The target is a bacterial ASCH domain-containing protein, possibly a single domain of a longer chain, and the binder is a 114-residue nanobody.

Target: MRVMRIRRPSYDAIMAGQKTLEVRVGYDHIKRYQGGEVIQLETSGASATLRIKAIRTYANFEEMLAVEEWQKIAPDAGDASTALRLIREIYPPEKEALGVYVFEVEPVTD

Starting nanobody: QVQLVESGGGLVQAGGSLRLSCAASGSVSSNGPRGWYRQAPGKQRELVAAINSSGNTLYADSVKGRFTLSRDNAKNTVYLQMNSLKPEDTAVYYCNVRGRDAYWGQGTQVTVSS

Backbone model:
């Protein structure tokens, strides 16, 4: 079972059902995930089992945000422009150029 | 694998209408975003209209009020009704389905003469 590490606020938002979309860039280990895969989501002091419902790819964050709901990516951002800025604070342009991966996820109960 | 069949392009006078169709087959998630992009010569490909994963329809500002995106889930088909066409709408129009790979149609030419 692959382990995906995440910051606690995003973990909490996923477990609360507010966040269903996790955004990554195309590092080699990110490309190995498969649709339908069950993974372990880990943060400081907590872990949970998720199912990857779907994986979608985009050339850049603007293309992604044109069709994905920013509210499901960053529910506390307030608007799409803020969501984009927050994502670009994590991933500079050279990392964005690796390709954008959207993971649609849901918690697995039991 | 996903197969996309586009139709409905062509030559039309300014002010006219065209209806584009994109039928998808194969293992296609019904919940993934799908829609239409266009690319004019010398320009970057741009979003025209899309249905997002929540089922909401999005339009580029340049086509709002003139173009209508719809779908027929029984046929796994999306349609783009293009009304009040302008020469600026001349482009190759591409159907797009988002998945692990982005699936694109081969493109259909729309030419709007003045």

Every structure and outcome here was predicted by a model, and none was measured. Numbering is sequential along each chain, with no antibody scheme. Target residues are marked as such; all others are the nanobody's.

The site centred on a target strand, I55 to Y58, and a helical stretch with its following loop, E63 to E69. Initially, CDR3 residues R98, G99 and R100 hydrogen-bonded to the strand's backbone. P33, L47 and L58 rested against target V67, and S54 hydrogen-bonded to target E69. Each mutant was built on the running best and compared with it.

## Mutant 1: S54T, G99N

S54T in CDR2 with G99N in CDR3 was far inferior by the score. S54 had hydrogen-bonded to target E69, and G99 to the backbone of target T57. The mutant could not be placed reliably, leaving no new contacts to read and no way to separate the mutations.

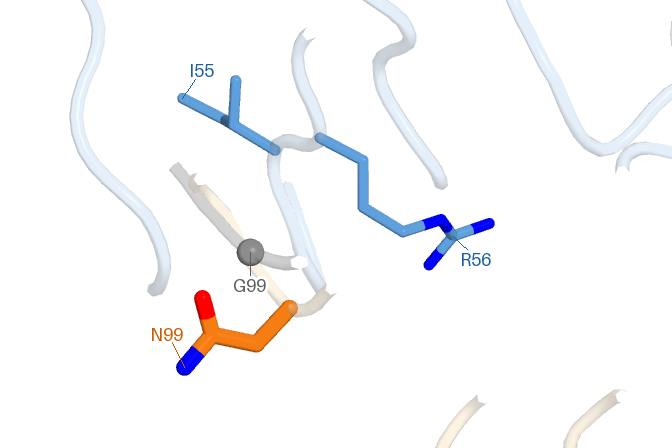
G99N overlaid on the earlier pose near target I55 and R56, with the old side chain gray, the new one orange and target residues blue. Dashes in these pictures mark polar contacts in a single prediction; the description keeps to bonds found in a majority of the models.

## Mutant 2: S54Y

By the score, S54Y was much inferior to the start. A large aromatic ring replaced the small serine that bonded to target E69. No trustworthy pose emerged, so contacts could not explain the drop.

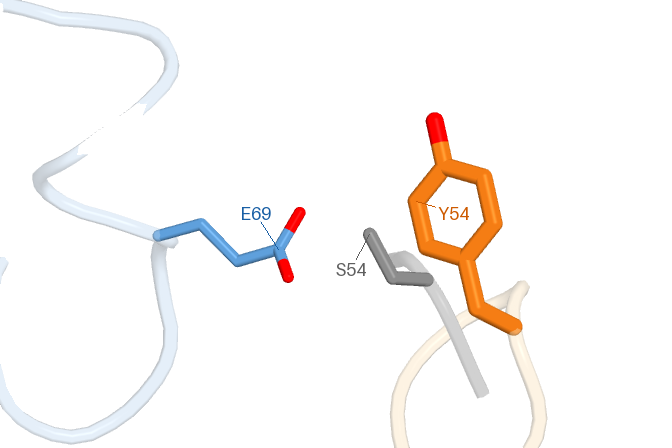
S54Y overlaid on the earlier pose beside target E69.

## Mutant 3: S53A

S53A in CDR2 was superior by the score and became the running best. Serine had only grazed target R56 and E68, and alanine grazed just R56. Shedding a hydroxyl with no bonding partner on the target may have helped, though the contacts showed little.

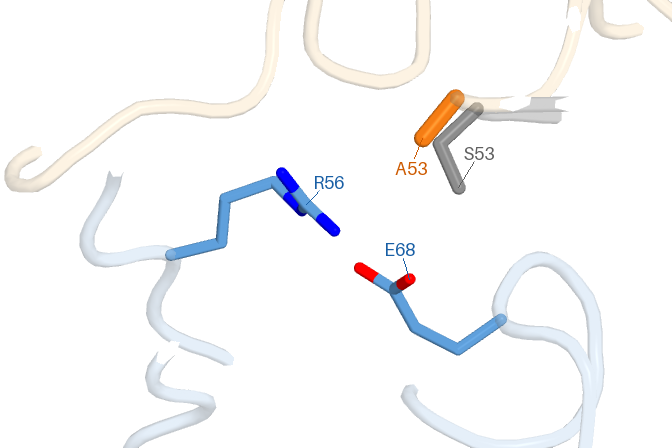
S53A near target R56 and E68.

## Mutant 4: S54G

S54G proved inferior by the score. Glycine gave up the hydrogen bond to target E69, while L47 lost its packing on target A66 and V67, and L58 its packing on V67. The serine had perhaps helped seat this whole face.

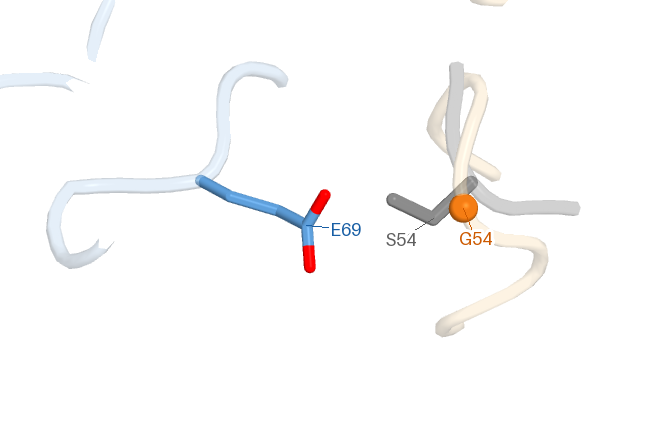
S54G beside target E69.

## Mutant 5: A102P

A102P in CDR3 left the score about level and was not kept. Alanine and proline both merely brushed target T57, suggesting that this position contributed little to the interface.

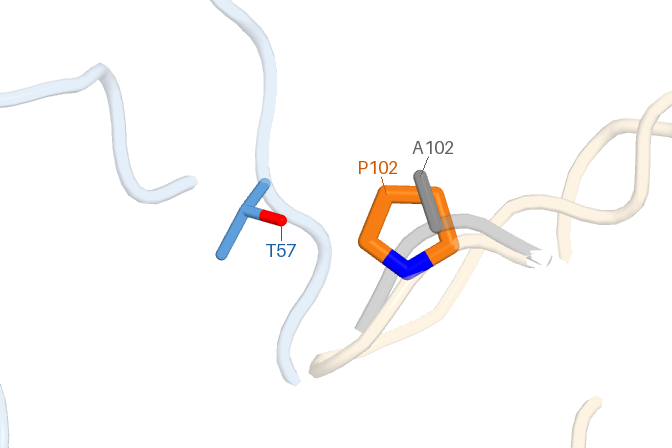
A102P near target T57.

## Mutant 6: S54Y, L58K

Together, S54Y and L58K in CDR2 were superior by the score, and both entered the running best. Y54 traded serine's bond to target E69 for a hydrogen bond to target T20 and packing on target E69 and K72. Position 58 went from packing on target V67 to a salt bridge with target E69. Nearby, Y37 gained a hydrogen bond to target E63, A50 met target V67, and N52 bonded to that valine's backbone, while R98 lost its packing on target E63.

Lysine may have supplied the polar partner for target E69 that tyrosine no longer offered. However, L58K was never tried alone, and mutant 2 had lacked A53, so neither mutation could take the credit.

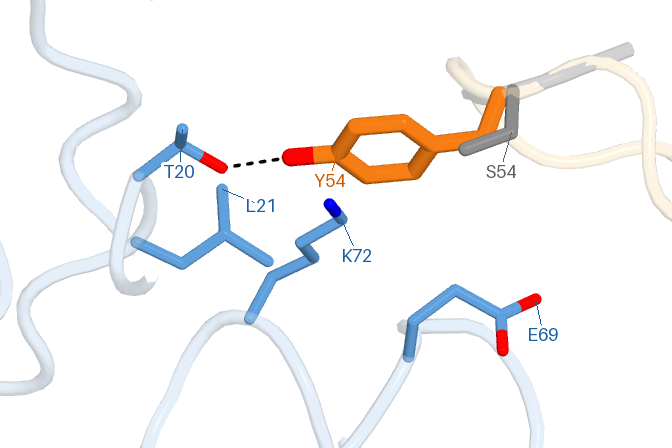
S54Y among target T20, L21, E69 and K72.

## Mutant 7: R98W, R100V

The CDR3 pair R98W and R100V came out inferior by the score. W98 packed on target Y58 and V67 and bonded to the backbone of target T57, but lacked arginine's salt bridge with target E63. V100 only packed on target I55, where R100 had hydrogen-bonded to the backbones of target K31, Y33, I55 and T57. Hydrophobic contact apparently did not repay these polar losses.

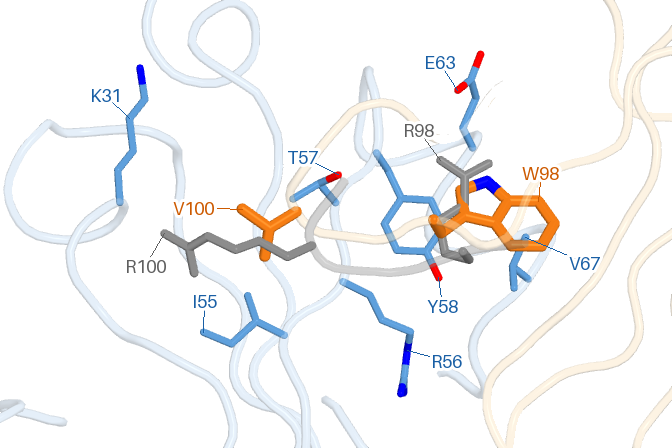
R98W and R100V with target K31, I55, R56, T57, Y58, E63 and V67.

## Mutant 8: A50V

With A50V in CDR2, the design was superior by the score, and the mutation was carried forward. Both residues packed on target V67, but valine's two extra methyl groups probably filled the hydrophobic space better. L47 lost contact with target V67, and K58 gained a hydrogen bond to the backbone of target L65.

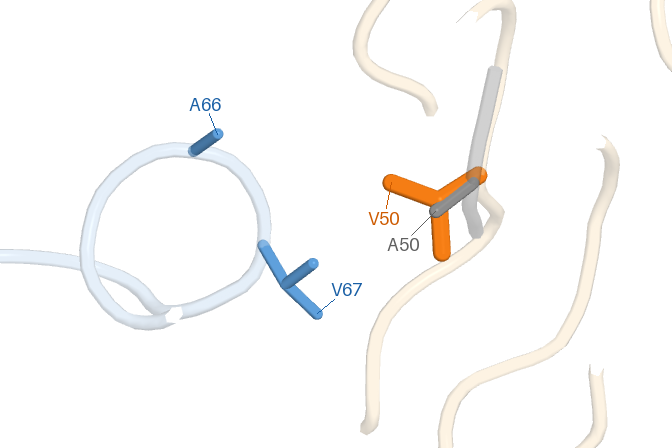
A50V beside target A66 and V67.

## Mutant 9: R98F

R98F was far inferior by the score. Phenylalanine packed on target Y58 and V67, but could reproduce neither arginine's salt bridge with target E63 nor its hydrogen bond to the backbone of target T57. Y37 also lost its bond to target E63. This single mutation suggested that the acidic side chain needed polar partners.

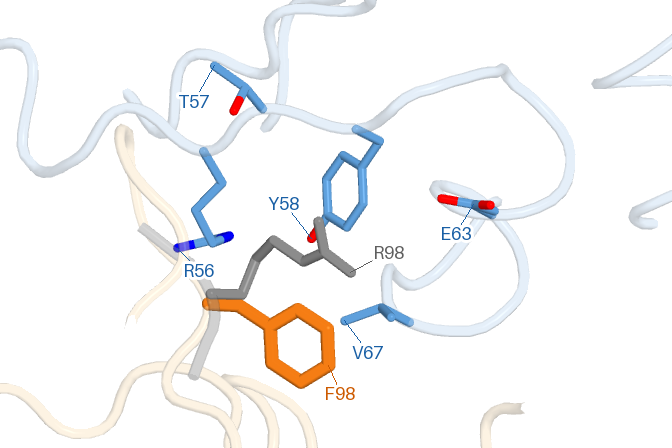
R98F among target R56, T57, Y58, E63 and V67.

## Mutant 10: K58T, R100W

Combining K58T with R100W gave a design greatly inferior by the score. K58 had by now been bonding to the backbones of target L65 and E68 and packing on target V67; the shorter threonine scarcely reached target A66. W100 kept the backbone bonds to target I55 and T57 but lost those to target K31 and Y33. Y37 lost its bond to target E63, and N52 its hold on target V67. Either mutation could have been responsible.

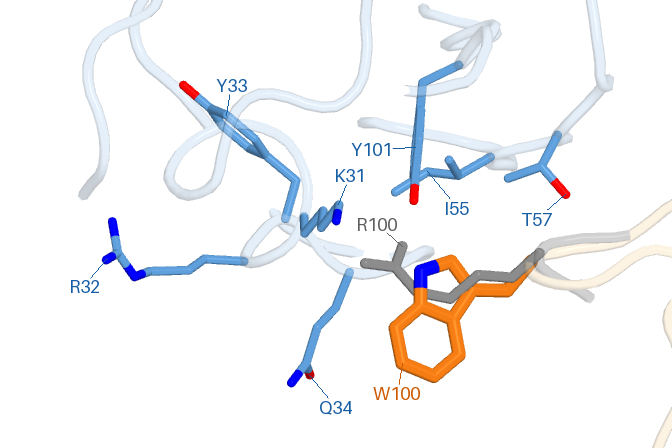
R100W with target K31, R32, Y33, Q34, I55, T57 and Y101.

## Mutant 11: N52L, Y54H

N52L with Y54H, both in CDR2, was inferior by the score, and by a wide margin. Leucine packed on target V67 and E69 without asparagine's hydrogen bonds to them. Histidine hardly touched target E69, whereas tyrosine had also reached target T20, L21 and K72. The Y37 bond to target E63, V50 packing on target V67 and N56 bond to target E69 all disappeared, suggesting a broadly loosened fit.

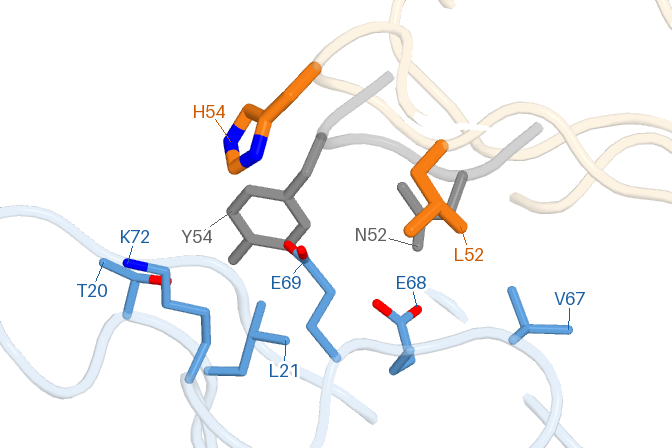
N52L and Y54H with target T20, L21, V67, E68, E69 and K72.

## Mutant 12: R98Y, R100M

By the score, R98Y with R100M was far inferior. Y98 packed on target Y58 and V67, leaving target E63 without its salt bridge, and the Y37 bond to that glutamate went too. M100 kept the strand's backbone bonds and packed on target I55 and Y101, but lost the bonds to target K31 and Y33. The contacts did not clearly explain why this fell further than mutant 7.

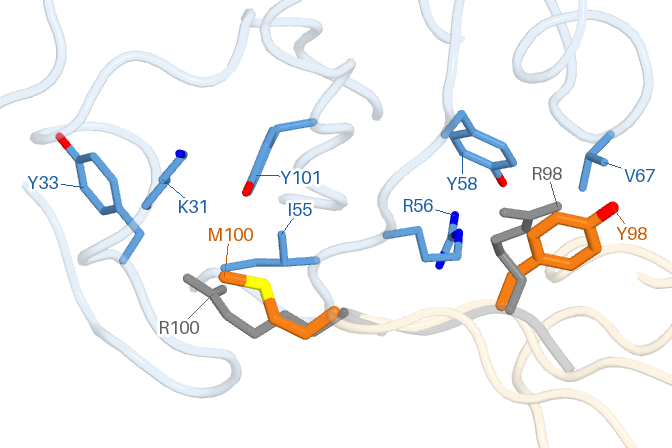
R98Y and R100M with target K31, Y33, I55, R56, Y58, V67 and Y101.

## Mutant 13: N52F

N52F turned out much inferior by the score. Asparagine had hydrogen-bonded to target E69 and the backbone of target V67, and the mutant yielded no dependable pose. Like leucine, phenylalanine has no side-chain hydrogen-bonding group, a plausible shared weakness.

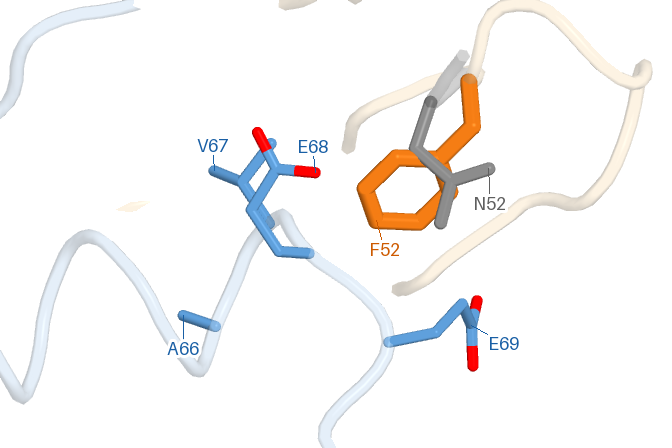
N52F overlaid on the earlier pose near target A66, V67, E68 and E69.

## Mutant 14: P33H

The CDR1 mutation P33H was markedly inferior by the score. Histidine retained proline's packing on target R56 and V67 and added hydrogen bonds to target R56 and E68. Yet N52 lost its contacts with target V67, and Y37 its bond to target E63. The larger side chain may have gained local bonds by displacing the surrounding interface.

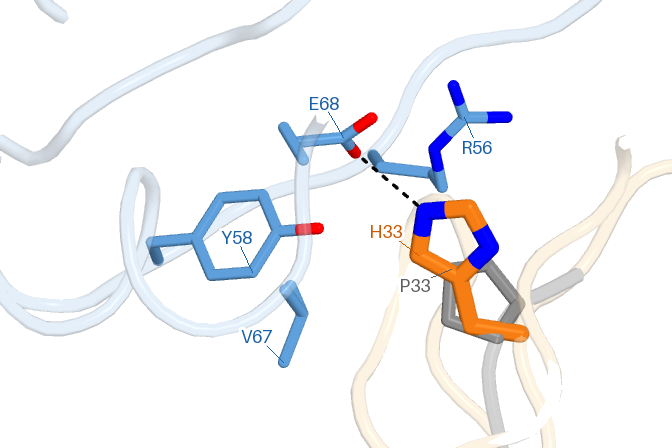
P33H among target R56, Y58, V67 and E68.

## Mutant 15: G99T

G99T was neither superior nor inferior by the score, and the running best kept glycine. Both residues made the same backbone-to-backbone hydrogen bond with target T57, an interaction that needs no particular side chain.

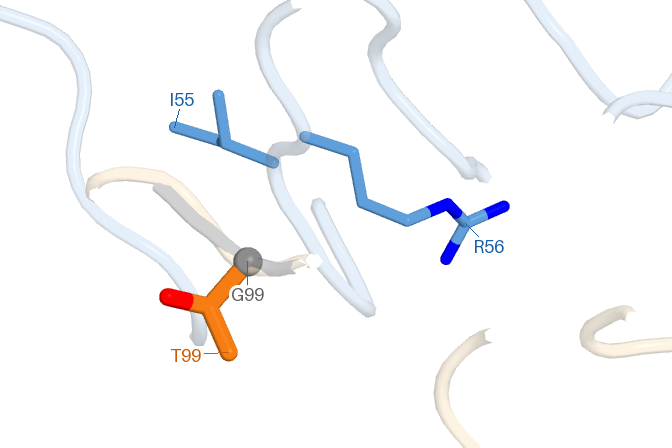
G99T near target I55 and R56.

## Mutant 16: V50A, R100F

V50A with R100F was inferior by the score. A50 still packed on target V67, but K58 lost its bonds to the backbones of target L65 and E68. F100 packed on target I55 and Y101 and kept the strand's backbone bonds, while losing those to target K31 and Y33. Undoing A50V could itself have caused the drop, so the cost of R100F remained unclear.

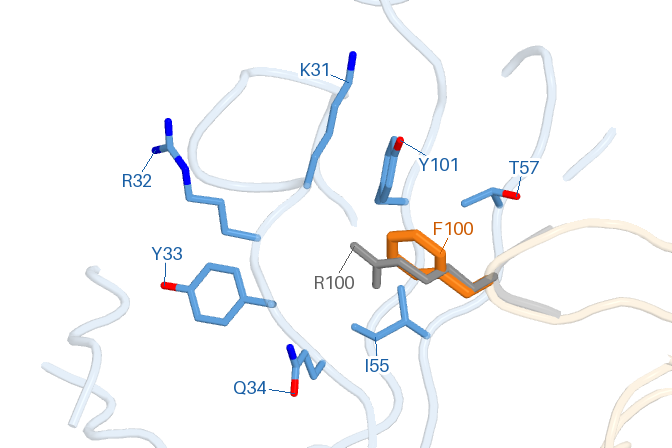
R100F with target K31, R32, Y33, Q34, I55, T57 and Y101.

## What the target wants

The overall best was mutant 8, carrying A50V, S53A, S54Y and L58K. It was far superior to the start by the score, with a confidently predicted interface.

Final nanobody: QVQLVESGGGLVQAGGSLRLSCAASGSVSSNGPRGWYRQAPGKQRELVAVINAYGNTKYADSVKGRFTLSRDNAKNTVYLQMNSLKPEDTAVYYCNVRGRDAYWGQGTQVTVSS

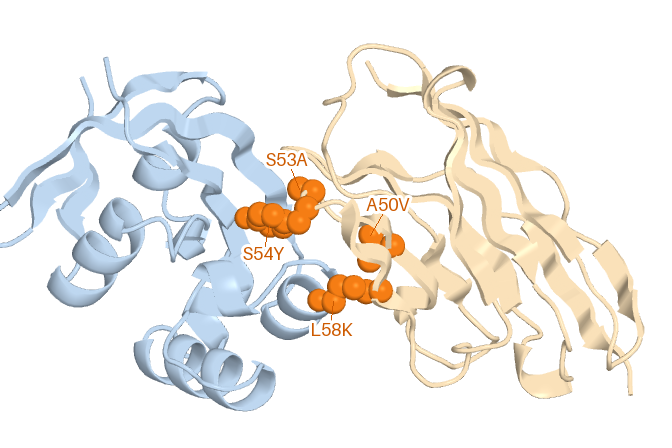
The final complex, with the target pale blue, the binder pale orange and the side chains changed from the start as orange spheres.

The predictions favored compact hydrophobic residues around target V67, namely P33 and V50, surrounded by polar contacts. Target E63 paired with R98 and Y37, and target E69 with N52 and N56. Y54 reached target T20, L21 and K72, and was favored in the company of A53 and K58, the latter bonding to the target's backbone.

In CDR3, the predictions favored keeping the backbone pairing with target I55 and T57. R100 added bonds to target K31 and Y33, and every mutant replacing it was inferior, although each carried a second mutation. Position 99 tolerated threonine, and 102 proline.

The changes to avoid, by these predictions, were aromatic residues at 98, hydrophobic residues at 52, histidine at 33 and glycine at 54. New local contacts did not compensate when the hydrogen bonds around target E63 and V67 were lost.